Side-chain substitutions in an antibody Fv against a Brevundimonas protein

The target was a DUF7662 domain-containing protein from Brevundimonas: MGKYAPLAAFLSRQKAPEIEMTFRDLERVVGRLLPKAATQSSWWDEAETGADDSPQTRAWQSAGFRPVVDLKSEHVRFERID

The starting heavy and light variable domains, each numbered sequentially, were: VH: QVQLQESGAELVRPGASVKLSCKASGYDFEMVFSNWVKQRPGQGLEWIGNILPIVDIINYNQKFKDKATLTVDKSSNTAYIQLSSPTSEDSAVYYCTRSDYDIDYWGQGTTLTVSA VL: DIQLTQSPALMSASPGEKVTMTCSASSSIKYLYWYQQKPRSSPKPWIYLTSKLVSGVPARFSGSGSGTSYSLTISSMEAEDAATYYCQQMSSSLDTFGGGTKLELK

Structure prediction before any mutation:
Amino acid sequence: MGKYAPLAAFLSRQKAPEIEMTFRDLERVVGRLLPKAATQSSWWDEAETGADDSPQTRAWQSAGFRPVVDLKSEHVRFERID
Amino acid sequence: QVQLQESGAELVRPGASVKLSCKASGYDFEMVFSNWVKQRPGQGLEWIGNILPIVDIINYNQKFKDKATLTVDKSSNTAYIQLSSPTSEDSAVYYCTRSDYDIDYWGQGTTLTVSA
Amino acid sequence: DIQLTQSPALMSASPGEKVTMTCSASSSIKYLYWYQQKPRSSPKPWIYLTSKLVSGVPARFSGSGSGTSYSLTISSMEAEDAATYYCQQMSSSLDTFGGGTKLELK
């Protein structure tokens, strides 16, 4: 998780089965800018990066969520797994 | 220990704007949604809206979007609801709540009475 | 907007009876929450994520359902269970409460 530990902490507190955030909102929660790589779908894709190599993937997975990103609108919806 | 301390009972005349408060302690106020819920005497619960202090997310029940304004003061960990142009229909108990995955916390409620 | 309809609005049960009340959603939802409220008290969280009991809630309570149809069941009514029960859903940015079921001791 590393630099995305604040995201894990935030998501772990959410009661709703999903939460939609802008990339700007996400940056405020994390306390830093998203990397340029976040403009690519591969950065969000758990199958391509694996949790061990991806601190962002470890963060949302540890909280029990997966992302559904819309790069065009710069929104992400975190959906609770199950 | 989590606490939600709501402002005291209010008696107002119709049209006199009113602002109710909810002071939070014992948790990370900025990272958690604060909600407001209305309950008229002998009636059910109506969700008014919520606010997430760390970001600019404020959600309203459509029924209340022209009646209620939700704000926060991060420095005092206080959530507010302001009711515009109160009428007798706004007489109710107003609860503030903290939404959390495992346990919600509810304030004791603030009774608002709007009288002629 | 999602509407929650609770049925019945009012019901009675004798001690020991099985009680079932329902909450119907106008469109499919993922999780349902239940609250118990007694007179002059704030609502208390009771069941979360459809079927999980809040700590301290008696084991005679259970929640079930999926899609648009949910229920709260008391396997054996006790006097202290007389209360009004509300269902709630959250989806995206909206929360909705049902109208409530008032359960009285017969």

All structures and binding effects described here came from computation, not measurement.

With heavy I54->L and light Y33->G introduced, the predicted affinity for the target fell. Heavy L54 still lay against target V29 and added a backbone hydrogen bond to target R28. Light Y33, however, had packed against target K15 and hydrogen-bonded to its backbone. Glycine did neither, which probably outweighed the gains.

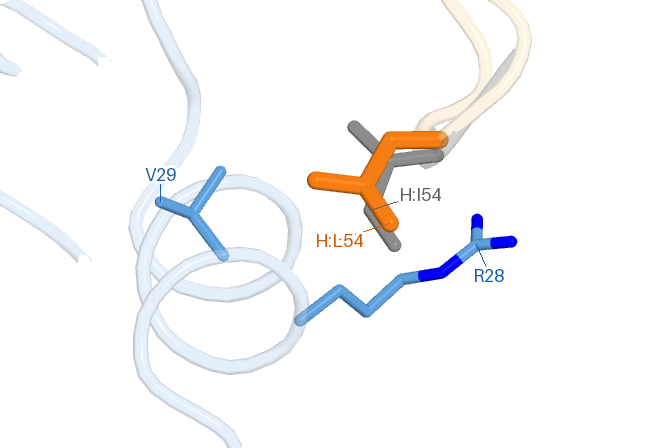
Heavy I54->L beside target R28 and V29, with the old side chain gray, the new one orange and target residues blue. Throughout, dashed lines are the polar contacts of just the one model drawn; the text follows the consensus of the predictions, so the two can differ.

For heavy V55->E with light S92->H, the model expected binding to fall sharply, and no reliable complex emerged. Heavy V55 had rested against target D25 and R28, so glutamate may have been repelled by the aspartate. Light S92 had only grazed target E18.

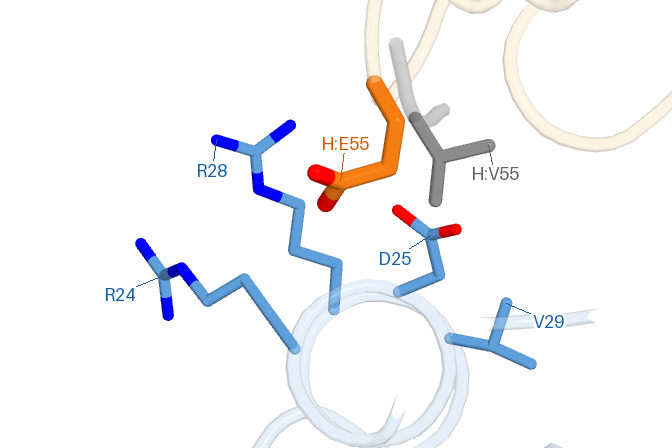
Heavy V55->E, laid onto the parent's pose, near target D25 and R28.

The mutant combining heavy V55->I, light K30->R and light M90->L was predicted to bind better, and became the parent sequence. Heavy I55 kept valine's packing and added a backbone hydrogen bond to target R28. In CDR-L1, light R30 still lay against target P17, but also formed a salt bridge with target D82 and a hydrogen bond to the target R80 backbone, as arginine's broad guanidinium group allows. Light L90, like methionine, packed against target K15 and A16. The individual contributions could not be separated.

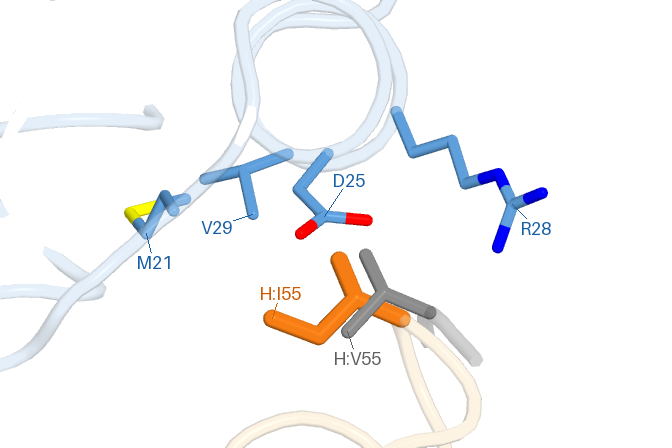
Heavy V55->I with target M21, D25, R28 and V29.

With heavy D56->Y, light Y33->R and light L90->A, predicted affinity dropped steeply, and the binder could not be placed with confidence. Tyrosine could not reproduce the salt bridge from heavy D56 to target R28. Near target K15, arginine brought a like charge and alanine offered less packing surface. Any of these could have been responsible.

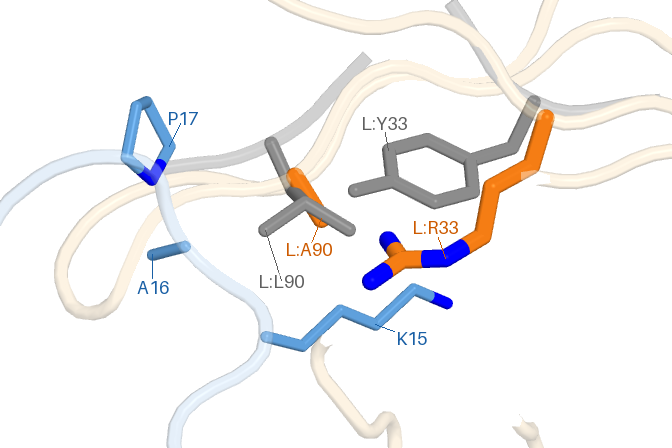
Light L90->A and Y33->R, laid onto the parent's pose, near target K15, A16 and P17.

For heavy F33->M, L52->Y and D100->W, the model expected much weaker binding. Heavy Y52 kept its contact with target F10, reached target I19 and hydrogen-bonded to target Q14. But heavy M33 lost phenylalanine's faint contacts, and heavy W100 lay against target R13 without aspartate's salt bridge. The added bulk apparently did not make up for what was lost.

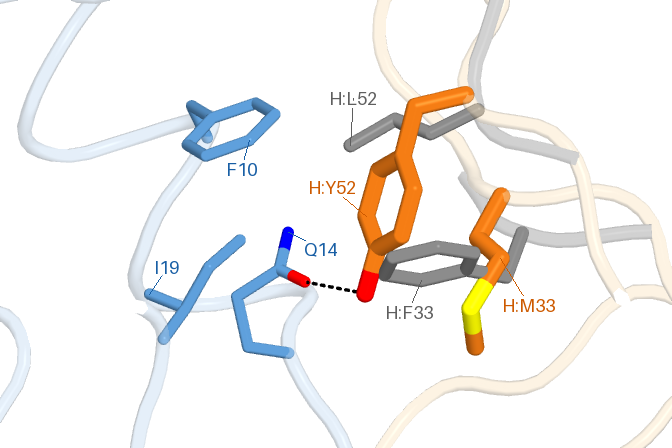
Heavy L52->Y and F33->M with target F10, Q14 and I19.

The interface formed with heavy S99->E, light R30->K and light L90->M was predicted to be far poorer than the parent's, with no dependable arrangement. Both light substitutions restored starting residues that had been compatible with a complex, so suspicion fell on the glutamate. Heavy S99 had just brushed target R13 and K15, and a longer side chain may not have fitted there despite its complementary charge.

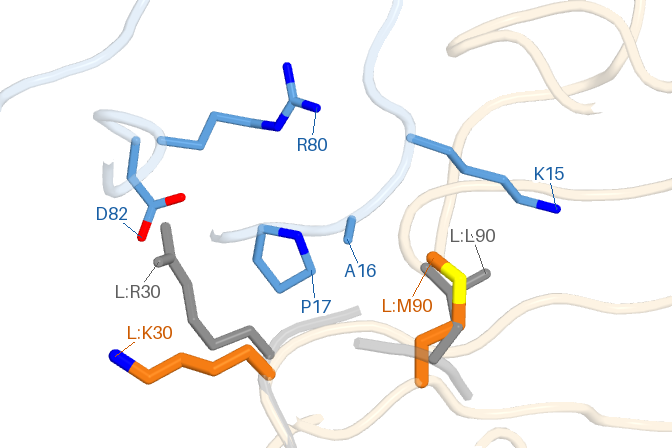
Light R30->K and L90->M, laid onto the parent's pose, near target K15, A16, P17, R80 and D82.

With heavy M31->L and V32->L in CDR-H1, predicted affinity rose, and both were carried forward. Heavy position 31 exchanged packing against target F10 for a backbone hydrogen bond to target Q14, while position 32 stayed against target R13. Heavy Y101 also gained packing with target R13 and Q14. A closer fit around these residues may have outweighed the contacts lost, including the hydrogen bond from heavy I55.

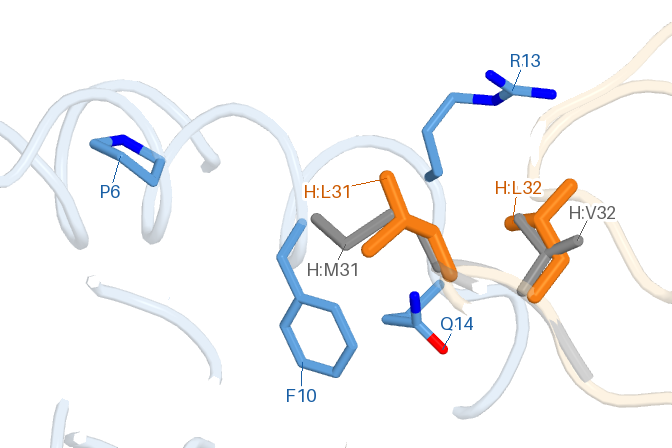
Heavy M31->L and V32->L with target F10, R13 and Q14.

For heavy L52->Q with light L90->K, the model expected a large loss of binding and found no convincing complex. Both substitutions put polar groups where leucine had supplied nonpolar packing, against target F10 on the heavy side and target K15 and A16 on the light. The new lysine may also have repelled target K15.

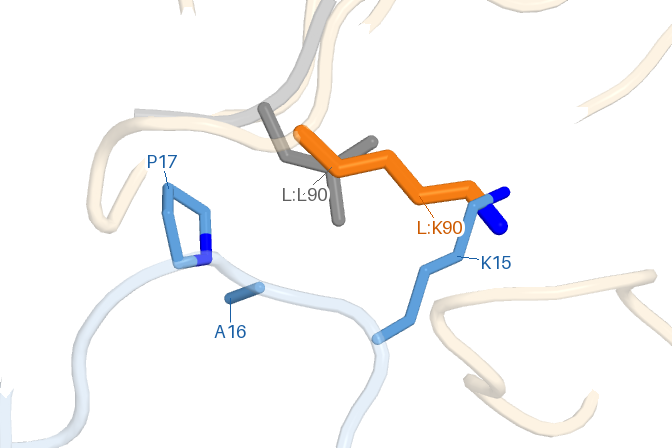
Light L90->K, laid onto the parent's pose, near target K15, A16 and P17.

The mutant carrying heavy Y101->S and light Y33->L was predicted to bind far less well than the parent sequence. In CDR-H3, serine kept the main-chain hydrogen bond and packing with target R13 and bonded to the target S12 backbone, but lost the ring's reach to target Q14 and R80. Light L33 still touched target K15, although light Q88 lost its hydrogen bond to that lysine. One or both aromatic rings seemed to matter.

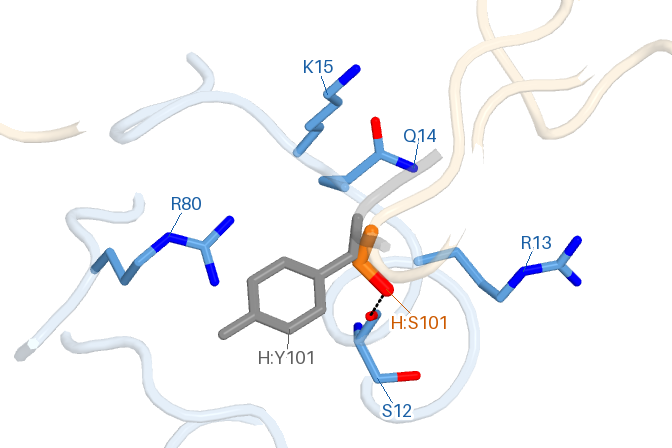
Heavy Y101->S with target S12, R13, Q14 and R80.

With heavy F33->L, Y101->N and D104->N, predicted affinity fell greatly, and the binder's position became uncertain. Heavy D104 had formed a salt bridge with target K15, which neutral asparagine could not replace. The mutant also lacked the broad packing of heavy Y101 and the ring of heavy F33, so no single cause could be assigned.

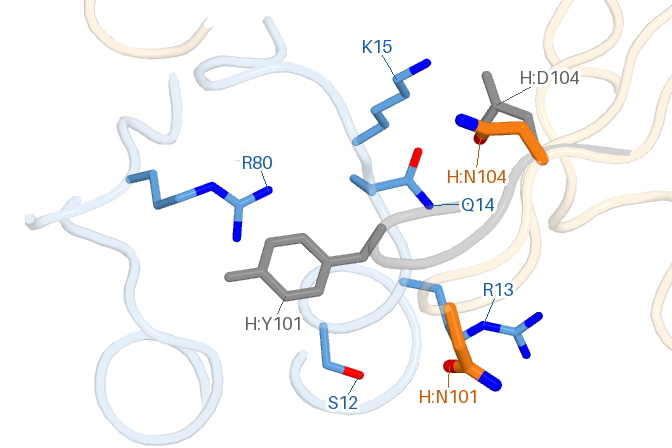
Heavy Y101->N and D104->N, laid onto the parent's pose, near target R13, Q14, K15 and R80.

For heavy L31->Y, L32->M and Y101->M, the model expected binding to fall. Heavy Y31 touched target V29 instead of bonding to target Q14, and heavy M32 stayed against target R13. Heavy M101 retained only the main-chain hydrogen bond to that arginine, again suggesting that a flat ring suited this position.

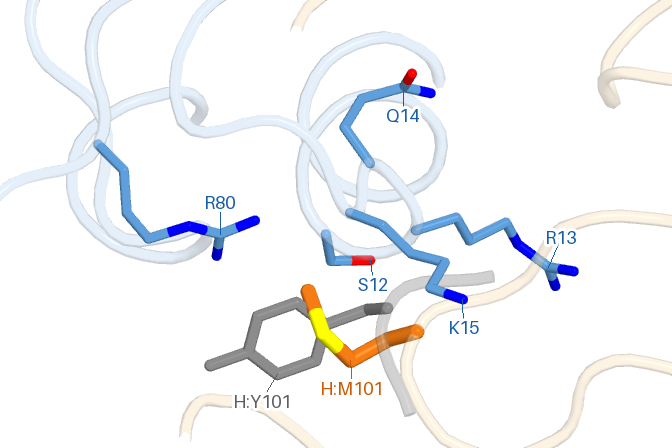
Heavy Y101->M with target R13, Q14 and R80.

The interface with heavy I103->S and light L94->T was predicted to improve, and this mutant became the parent sequence. Neither CDR3 position touched the target consistently, before or after. Elsewhere, light Y33 recovered its hydrogen bond to the target K15 backbone, which had lapsed in the parent, and heavy Y101 lost contact with target Q14. The contacts did not clearly explain the gain, which may have come from loop shape.

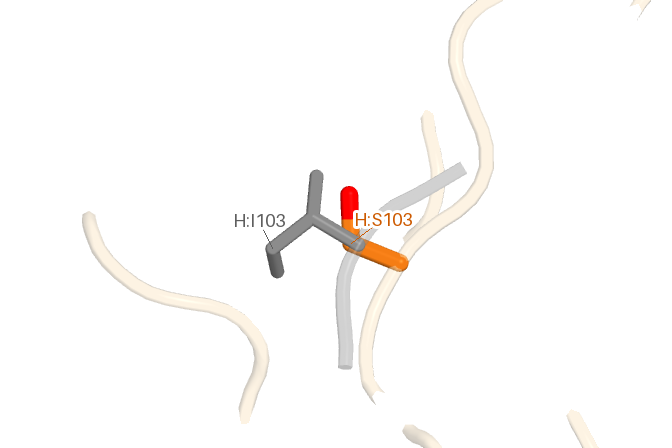
Heavy I103->S, with no target residue close enough to be drawn.

With light R30->H and Y31->L introduced, predicted affinity declined. Histidine lost all of arginine's contacts, including the salt bridge with target D82. Light Y31 had packed against target P17 and R80 and hydrogen-bonded to target D82, whereas leucine only skimmed target R80. CDR-L1 thus lost most of its hold on this patch.

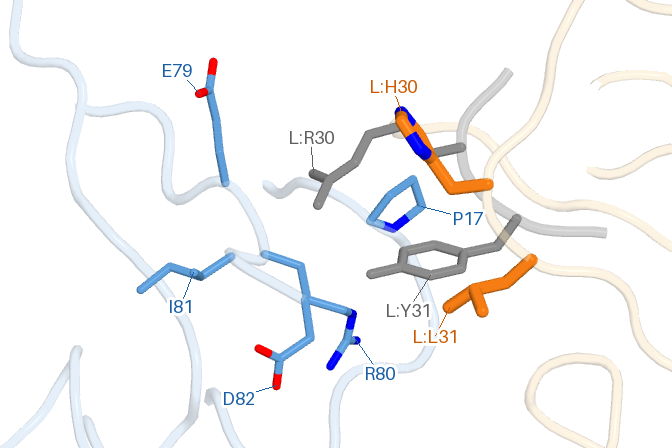
Light Y31->L and R30->H with target P17, R80 and D82.

For heavy F33->L with light S91->P, the model expected binding to drop sharply. Only marginal contacts disappeared, from heavy F33 to target Q14 and I19 and from light S91 to target A16, too little to explain the result. The phenylalanine may have supported the binder's own structure, or proline may have distorted CDR-L3.

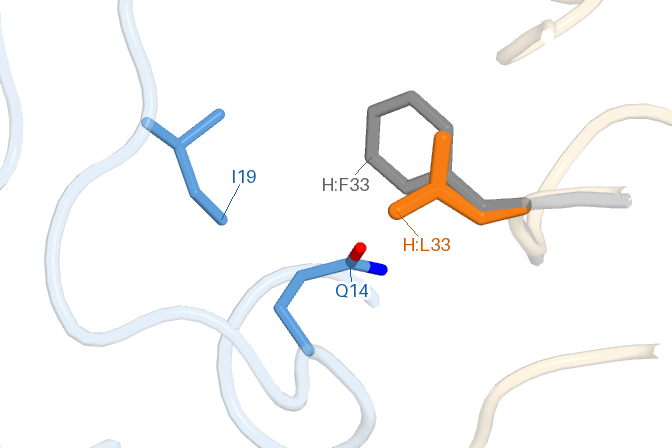
Heavy F33->L with target Q14 and I19.

The mutant with light Y31->V and L49->R was predicted to bind about as well as the parent sequence, which was retained. Neither new residue held a contact with the target, but heavy S99 gained packing against target K15 and heavy Y101 against target Q14, perhaps in compensation. Light Y31 therefore appeared replaceable, hinting that the preceding CDR-L1 mutant had suffered more from losing light R30.

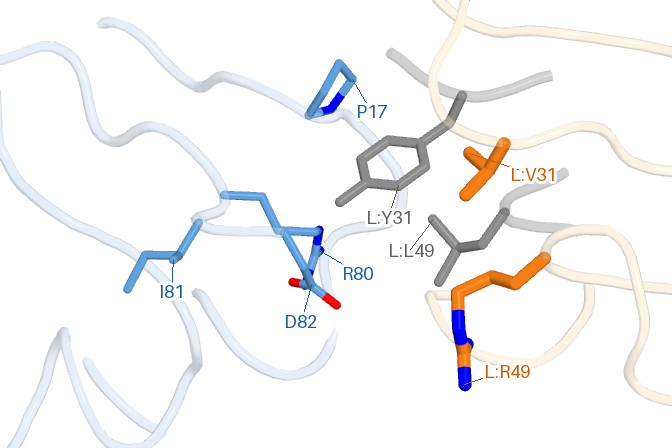
Light Y31->V and L49->R with target P17, R80 and D82.

With heavy D100->P and light Y33->W, predicted affinity fell steeply, and no trustworthy complex was obtained. Proline removed the charge that had paired with target R13 and constrained the CDR-H3 backbone. Tryptophan lacked tyrosine's hydroxyl and may have been too large beside target K15.

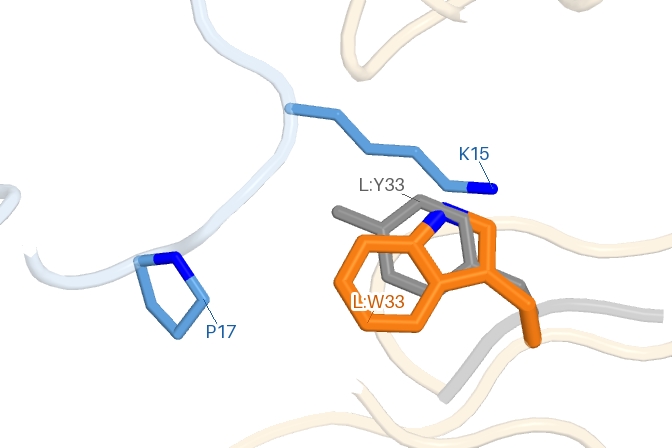
Light Y33->W, laid onto the parent's pose, near target K15 and P17.

The best design carried heavy M31->L, V32->L, V55->I and I103->S, with light K30->R, M90->L and L94->T. It had a confidently modelled interface and was predicted to bind far better than the starting design: VH: QVQLQESGAELVRPGASVKLSCKASGYDFELLFSNWVKQRPGQGLEWIGNILPIIDIINYNQKFKDKATLTVDKSSNTAYIQLSSPTSEDSAVYYCTRSDYDSDYWGQGTTLTVSA VL: DIQLTQSPALMSASPGEKVTMTCSASSSIRYLYWYQQKPRSSPKPWIYLTSKLVSGVPARFSGSGSGTSYSLTISSMEAEDAATYYCQQLSSSTDTFGGGTKLELK

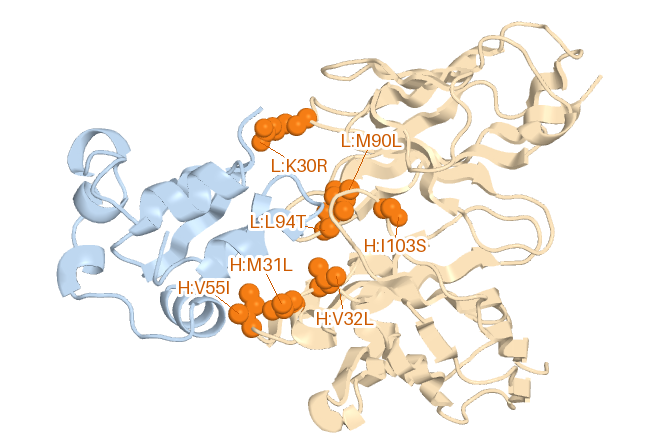
The final complex, with the target pale blue, the binder pale orange and side chains that differ from the start as orange spheres.

Overall, the predictions favored a binder that surrounded target R13 and K15 with both opposite charge and packing. Heavy D100 and D104 supplied the acids, heavy L32 and Y101 lay against the arginine, and light Y33, Y35, Q88 and L90 enclosed the lysine. On either flank, heavy D56 paired with target R28 and light R30 with target D82. Aliphatic side chains suited heavy positions 52, 54 and 55, against target F10, V29, M21 and D25.

The predictions disfavored mutants that removed these salt bridges, placed like charges near target K15 or D25, or replaced heavy F33, heavy Y101 or light Y33. Because substitutions always came in combination, these preferences remained inferences. The gains came with conservative changes at the interface and with small polar residues at heavy 103 and light 94, away from direct contact.